# Designing a minibinder against a Flavobacteriaceae HPt domain-containing protein

The target is an HPt domain-containing protein from Flavobacteriaceae.

Target sequence: MDLSFLEKFTGGDPLKMKKYIALYLDTATVLFNSIGEGIAAEDWEKVCANVHSLKPQITYMGLTNLSELLLKIEEKSKVQDTYSINEIFEQALVVHRQSKQVLEGYLET

Starting binder sequence: SEKARRKKEYEERYAKMSLQDLFDYFDELYDEVRATGSPDLFFELIVLANSAYERFMREEEEEEEGEENQ

A model of the two together, with the target as the first chain:
């Protein structure tokens, strides 16, 4: 996770950075749950829509690994490769939980 | 859909604002969302944050292209 872009984007203001981080955390929890539901139901339009909604925030948060995993999920959804999507989504959940813990720590400072 | 129409309205409004104006509006809207818990304002805040990011990235990319083009 690399917060240097968010620092550039916010001018290094810790209060502004915390606002963007808080917004991401609130949005990500809802959208990851929705992506998981879409995968389980094999609703690939729902999966793609939720991935698309989340990508800008993941990008400006500097979560490059998570961004790459979500791009792969979107690509595999278009060809309906269910096995690959499940494996990639489990990786994305691990990365999301790790980044969430770090970002929540940042909000405590 | 109703959310798509609202998103378009917000984006048209933001296109008339400078990048600094968008940052200032984000700070104001964020505080209002915290104070009210309004789902409609929360939706706008997400659109605003994404729009400000996309504008910031586009302006940086244009500066790089302009420097490399002769």
């Amino acid at each position: 996770m690399d917060l240097s872009f968010l620092e550039k984007f916010t001018g290094g203001d810790p209060l502004k950075m915390k606002k963007y981080i808080a917004l991401y955390l609130d949005t990500a929890t809802v959208l990851f749950n929705s992506i998981g539901e879409g995968i389980a139901a094999e609703d690939w339009e729902k999966v793609c829509a939720n991935v698309h909604s989340l990508k800008p925030q993941i990008t400006y948060m500097g979560l490059t690994n998570l961004s790459e995993l979500l791009l792969k999920i979107e690509e595999k959804s278009k060809v309906q490769d269910t096995y690959s999507i499940n494996e990639i989504f489990e990786q994305a959940l691990v990365v999301h939980r790790q980044s969430k813990q770090v970002l929540e720590g940042y909000l405590e400072t | 859909s109703e959310k798509a129409r609202r998103k378009k309205e917000y984006e048209e409004r933001y296109a008339k604002m400078s990048l600094q104006d968008l940052f200032d509006y984000f700070d104001e809207l964020y505080d209002e969302v915290r104070a009210t818990g309004s789902p409609d304002l929360f939706f706008e805040l997400i659109v605003l944050a994404n729009s400000a990011y996309e504008r910031f990235m586009r302006e940086e990319e244009e500066e790089e292209e302009g420097e490399e083009n002769q």

All structures and outcomes below come from computational prediction rather than measurement, and real binding may differ.

## Design 1: E63G

The swap E63G is predicted to be neutral. Position 63 lies late in the binder's third helix, where neither glutamate nor glycine keeps in touch with the target. Elsewhere, binder A52 settles against target F9 and binder Y53 leaves target P56, with no net effect. The starting design remains the parent sequence.

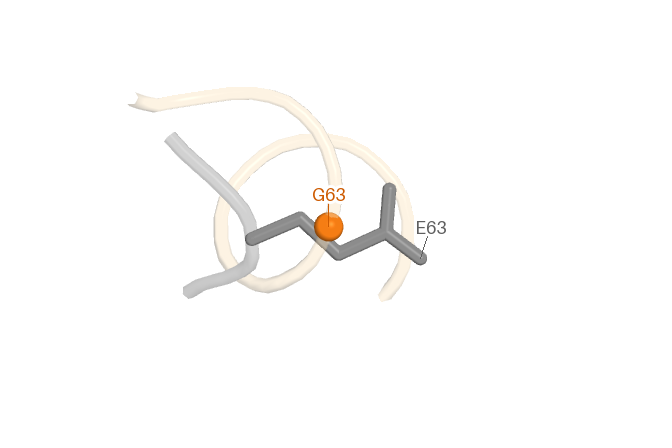
Binder swap E63G, with the old side chain in gray and the new in orange; target residues, blue in these close-ups, are too distant to appear. Only one of the repeated predictions is pictured each time, with dashes for its possible hydrogen bonds; the text goes by what most predictions agree on, which may be fewer bonds.

## Design 2: D27S + Y30E

With D27S + Y30E, computed binding goes down sharply, and the binder can no longer be placed reliably on the target. In the parent's second helix, D27 forms salt bridges with target K16 and K19, while Y30 lies against target K19 and A22. Serine removes the charge from one position and glutamate removes the ring from the other. Either loss could be responsible, and neither swap is kept.

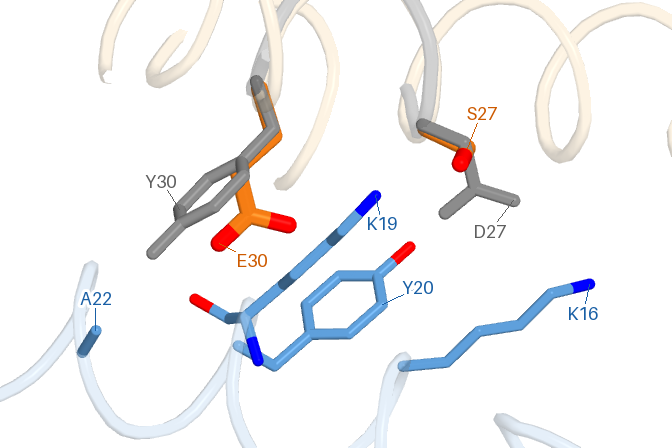
D27S + Y30E laid onto the parent's pose, with target K16, K19, Y20 and A22.

## Design 3: I46L + A52M

I46L + A52M ranks far lower, with no trustworthy model of the complex. Both positions are in the binder's third helix, where I46 rests on target T27 and A52 grazes target F9. Leucine moves the branch point of the first side chain, and methionine greatly lengthens the second. Crowding is a plausible explanation, but it cannot be assigned to either swap. The parent sequence stands.

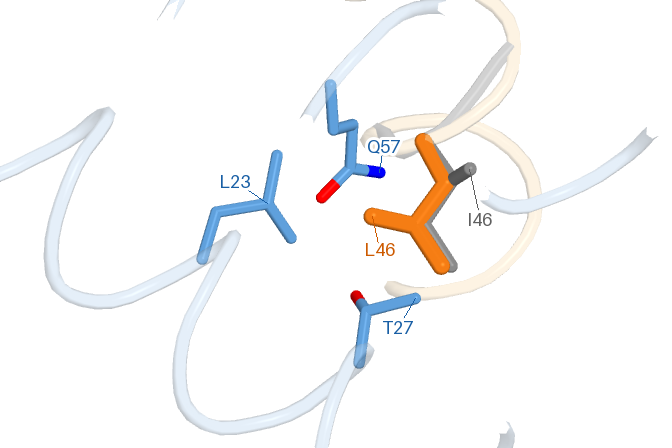
I46L laid onto the parent's pose, with target L23, T27 and Q57.

## Design 4: F26A + D31W

The pair F26A + D31W is predicted to be strongly deleterious, leaving the binder's placement uncertain. In the parent, the F26 ring covers target K19, Y20 and L23, and D31 pairs with the charge of target K19. Alanine cannot fill the space of a ring, and tryptophan cannot form a salt bridge. The second helix thus probably loses both nonpolar and electrostatic support. Both swaps are dropped.

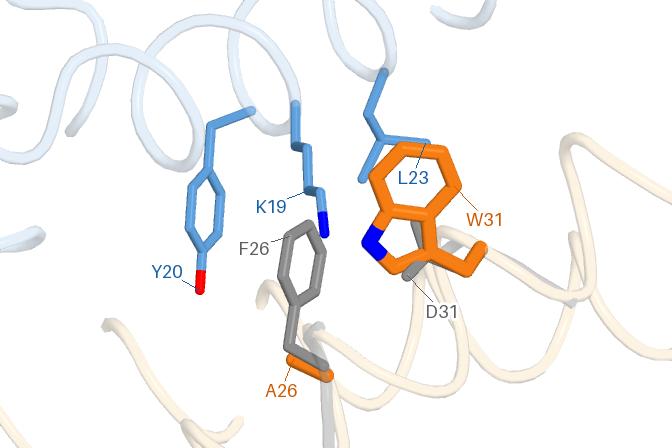
F26A + D31W laid onto the parent's pose, with target K19, Y20 and L23.

## Design 5: F26R + L45T

F26R + L45T is a much poorer predicted binder, again without a dependable bound structure. Binder F26 and L45 normally meet target L23 from the second and third helices, respectively. Arginine brings a positive charge close to target K19, and threonine offers less nonpolar surface than leucine. Both designs lacking F26 fare badly, which suggests that the ring matters, although each carries a second swap. The parent is unchanged.

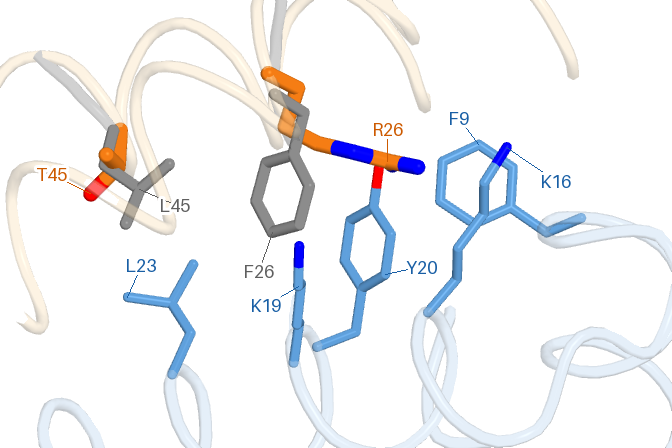
F26R + L45T laid onto the parent's pose, with target F9, K16, K19, Y20 and L23.

## Design 6: D27Q + F56I + M57V

Computed binding falls steeply with D27Q + F56I + M57V, and no convincing complex emerges. Glutamine lacks the charge that binder D27 presents to target K16 and K19. In the third helix, binder F56 lies against target F5, K8 and F9, and binder M57 against target F5. Their replacements are shorter and branch at the beta carbon, so they may reach less far and suit a helix less well. The effects cannot be separated, and none of the swaps is retained.

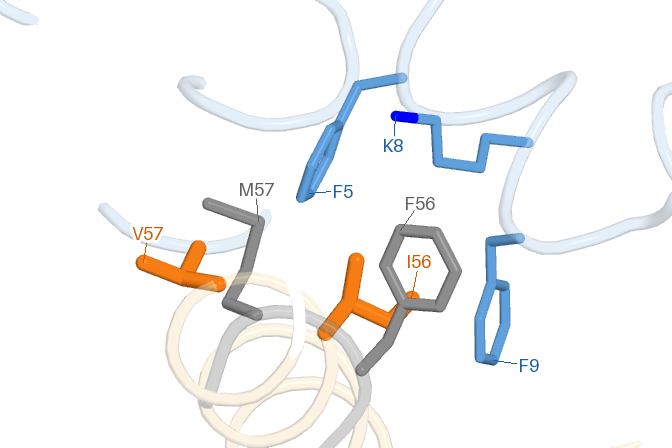
F56I + M57V, with target F5, K8 and F9.

## Design 7: Y53M

Y53M is expected to help. The original tyrosine, in the binder's third helix, touches target F5, F9, P56, T59 and Y60. Methionine keeps target F5, F9 and Y60, gives up P56 and T59, and reaches Y20. Its flexible, nonpolar chain may fit among these aromatic rings more easily than a rigid ring carrying a hydroxyl group.

Its neighbors gain as well: binder N50 hydrogen bonds to target Q57, binder A52 meets target F9, and binder M57 reaches target Y60. This design becomes the parent sequence.

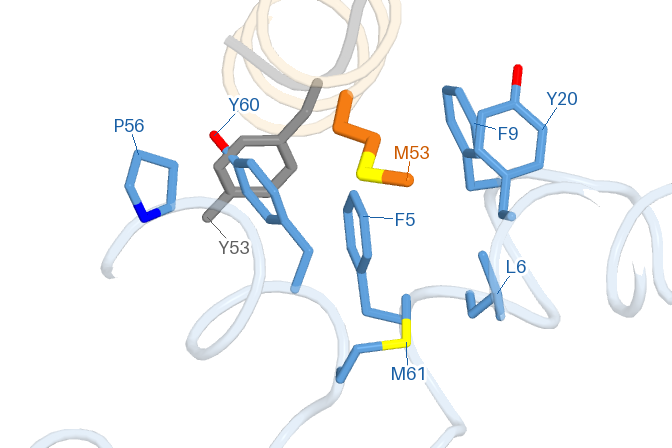
Y53M, with target F5, L6, F9, Y20, P56, Y60 and M61.

## Design 8: F23Q + I46V

Computed binding goes up with F23Q + I46V. In the binder's second helix, glutamine preserves the contact that F23 made with target F9 and adds a hydrogen bond to that residue's backbone. In the third helix, valine only brushes target L23, T27 and Q57, whereas isoleucine sat firmly against T27. Binder N50 also loses its contact with target P56 and its hydrogen bond to target Q57.

The new backbone bond is an appealing explanation, but the smaller valine could also contribute. Both swaps are carried forward.

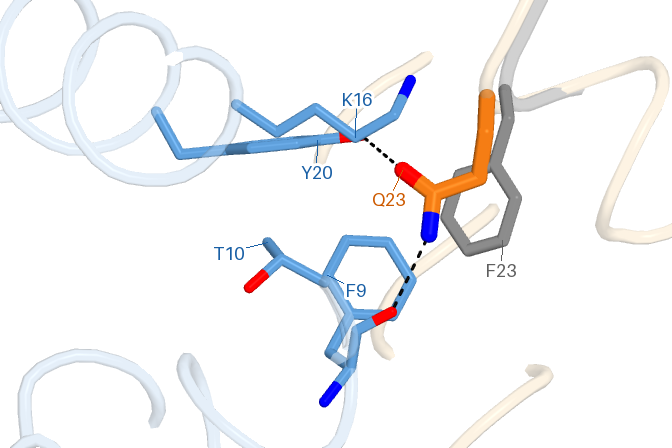
F23Q, with target F9, T10, K16 and Y20.

## Design 9: L45D + A52I

L45D + A52I ranks much lower than the new parent. Binder D45 still meets target L23, and binder I52 still meets target F9, but the chemistry differs: a charge now faces a nonpolar side chain, and a branched residue occupies alanine's small space. Binder Q23 loses its bond to the backbone of target F9. A restored hydrogen bond from binder N50 to target Q57 and a contact between binder E60 and target K8 evidently do not compensate. Either swap may be costly, and both are discarded.

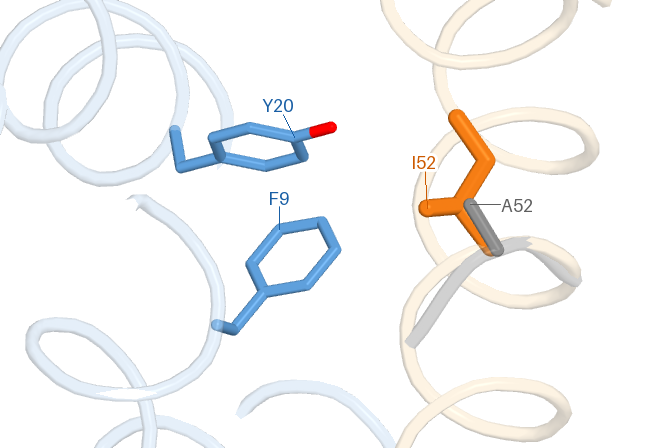
A52I, with target F9 and Y20.

## Design 10: M57A

M57A leaves computed binding about level. Binder M57 touches target F5 and Y60, while alanine keeps only F5. The reach to target Y60 therefore seems dispensable, perhaps because binder M53 also covers that ring. The parent keeps M57.

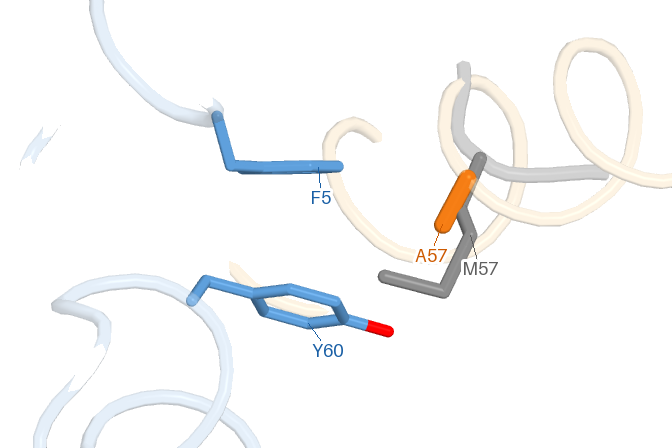
M57A, with target F5 and Y60.

## Design 11: Q23F + M53F + E59L

The combination Q23F + M53F + E59L is expected to hurt. Phenylalanine at binder position 23 still touches target F9 but cannot hydrogen bond to its backbone. Binder F53 keeps methionine's partners and adds target L6, binder N50 regains target P56, and position 59 stays clear of the target. Added contacts do not guarantee a better prediction: the lost hydrogen bond or the stiffer side chain at 53 may outweigh them. The parent sequence is retained.

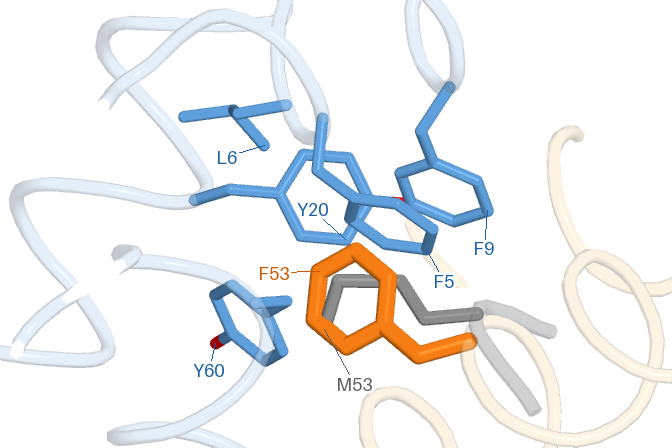
M53F, with target F5, L6, F9, Y20 and Y60.

## Design 12: L45I + E54A

L45I + E54A ranks alongside the parent. Binder I45 maintains the contact with target L23, as might be expected of a nonpolar residue the same size as leucine. Binder E54 only skims target Y60, whereas A54 forms a backbone hydrogen bond with it. That bond brings no clear gain in this pairing, and the parent stays as it is.

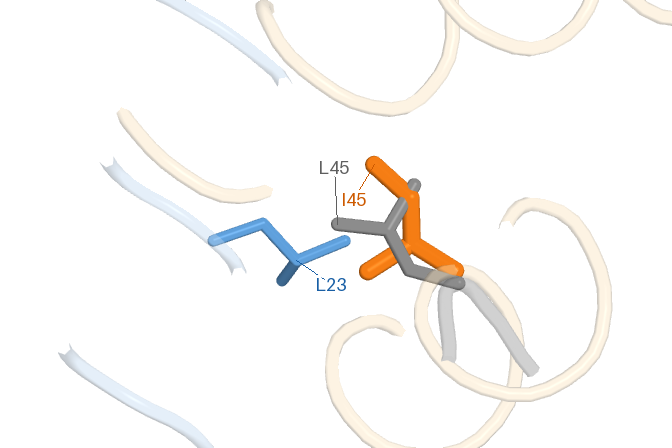
L45I, with target L23.

## Design 13: S38D + F42Y + E54A

S38D + F42Y + E54A is a better predicted binder. Binder position 38 is in a loop and has no lasting contact with the target as either residue. In the third helix, binder F42 touches target L23, D26 and T27, while tyrosine retains only L23. Binder A54 again makes its backbone hydrogen bond to target Y60.

The contacts do not readily explain the gain, since that bond also appears in the neutral design 12. Aspartate might steady the start of the third helix, but this is conjecture. All three swaps enter the parent sequence.

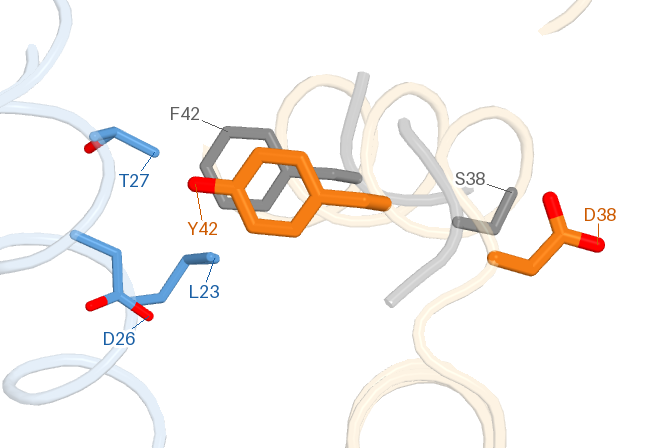
S38D + F42Y, with target L23, D26 and T27.

## Design 14: Y14F + Y42F

Y14F + Y42F is predicted to make little difference. Position 14, in the binder's first helix, is away from the interface. Binder F42 keeps target L23 and recovers target D26. Either ring appears acceptable at 42, so the tyrosine hydroxyl is unlikely to be the main source of the preceding gain. The parent keeps both tyrosines.

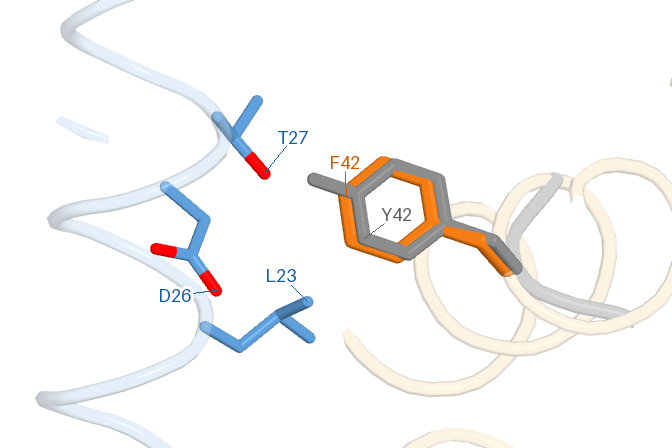
Y42F, with target L23, D26 and T27.

## Design 15: E59L

On its own, E59L is predicted to be neutral and is not adopted. Neither side chain at this position in the binder's third helix engages the target. Although the parent has since changed, this points to the swaps at 23 and 53 as the likelier causes of the decline in design 11.

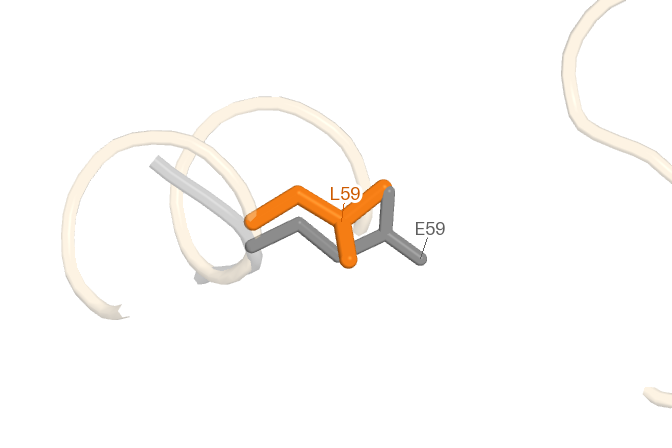
E59L, with no target residue near enough to be drawn.

## Design 16: L45A

With L45A, computed binding goes down. Binder L45 sits against target L23, which alanine can hardly reach. Binder Y30 and V46 pick up contact with target L23, and binder Y42 with target D26, but these adjustments do not make up the loss. Together with the tolerated isoleucine and the poor designs containing threonine or aspartate, this suggests that position 45 needs nonpolar bulk. Leucine stays.

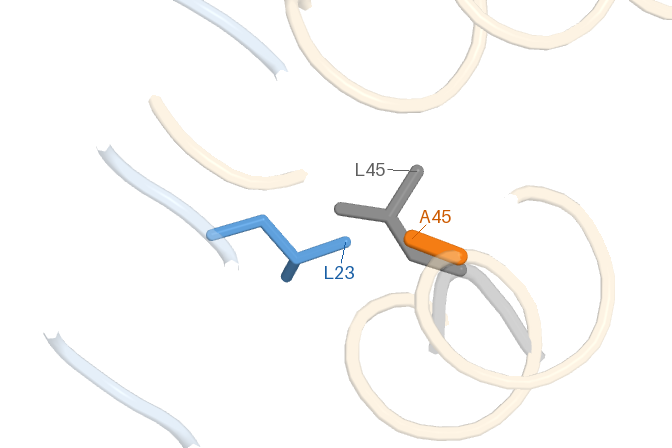
L45A, with target L23.

## Design 17: E62R

E62R neither raises nor lowers the ranking appreciably. The swap reverses a charge late in the binder's third helix, but neither residue holds a contact with the target, which probably explains the indifference. The parent is unchanged.

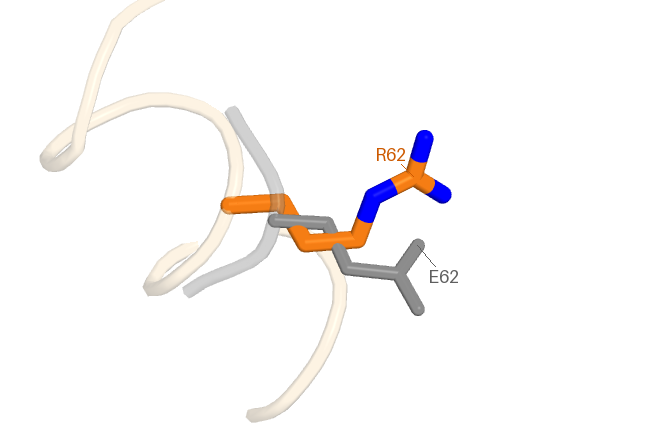
E62R, with no target residue within drawing distance.

## Design 18: A54I

A54I is predicted to be deleterious. The backbone hydrogen bond between binder A54 and target Y60 disappears, and isoleucine makes only glancing contact with that residue. Glutamate at this position also lacked the bond, so a small side chain may be what lets the target tyrosine approach the helix backbone. Alanine is kept.

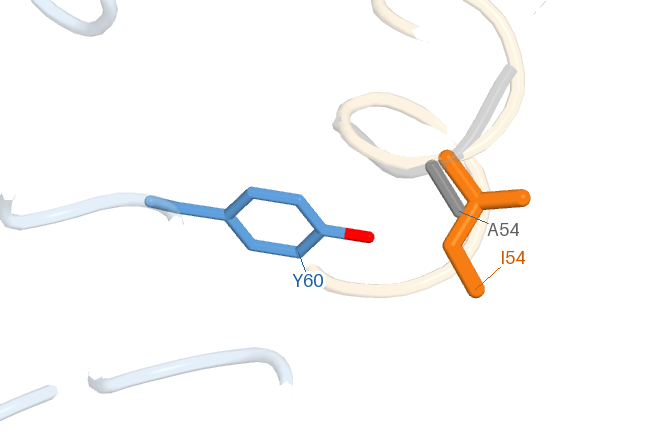
A54I, with target Y60.

## Design 19: L45A + E61A

L45A + E61A ranks lower. As in design 16, binder A45 scarcely reaches target L23, and binder Y30 and V46 gain contact with it. Binder position 61 is off the interface with either side chain. The shortened residue at 45 is the likely cause, since it hurts on its own, and neither swap is kept.

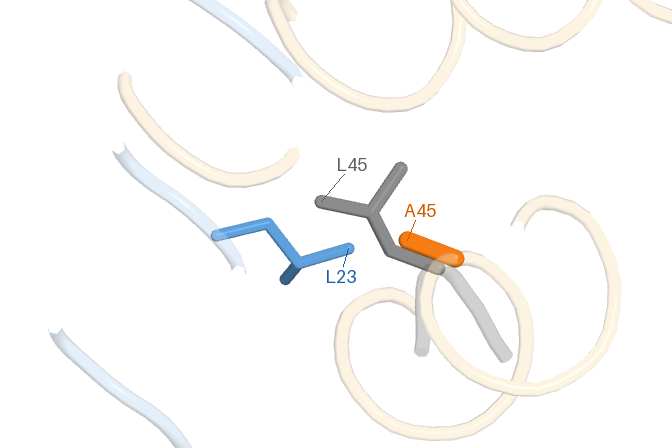
L45A in the design that also carries E61A, with target L23.

## The final design

The best design overall is design 13, which carries F23Q + S38D + F42Y + I46V + Y53M + E54A. It ranks far higher than the starting design, and its interface is predicted with confidence.

Final binder sequence: SEKARRKKEYEERYAKMSLQDLQDYFDELYDEVRATGDPDLYFELVVLANSAMARFMREEEEEEEGEENQ

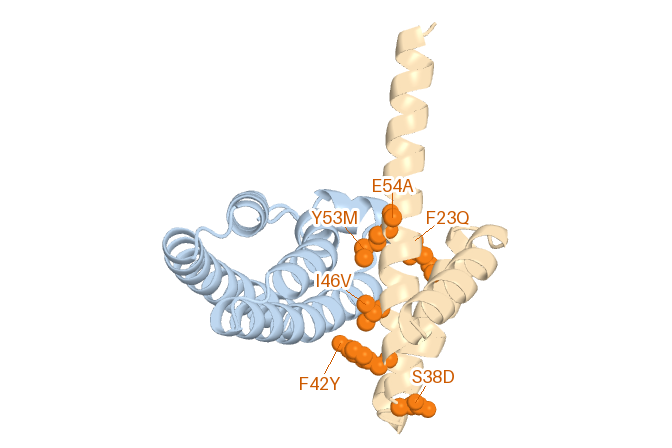
The final complex, with the target in pale blue, the binder in pale orange and the side chains that differ from the start as orange spheres.

## What this target wants from a binder

The predictions favor a flexible, nonpolar side chain among target F5, F9, Y20 and Y60. Methionine at binder position 53 is the clearest single gain, and designs with tyrosine or phenylalanine there rank lower. Binder F56 and M57 help cover this patch, although 57 tolerates alanine. Small residues appear to suit 49, 52 and 54, which lie against target Y20, F9 and Y60, respectively.

Around target L23, the predictions favor leucine or isoleucine at binder position 45, with aromatic rings at 26 and 42. Binder V46 rests on neighboring target T27. On the polar side, the favored design has Q23 bonding to the backbone of target F9, D27 pairing with target K16 and K19, and D31 and Y30 both engaging target K19. Support for these polar contacts and for the rings at 26 and 56 comes only from combined swaps.

Shrinking binder position 45 to alanine and enlarging 54 to isoleucine are each predicted to hurt. With less certainty, the predictions also argue against putting a charge at 26 or 45, removing the acids at 27 and 31, or adding bulk at 52. The swaps tried at 59, 62 and 63, away from the interface, make little difference to computed binding.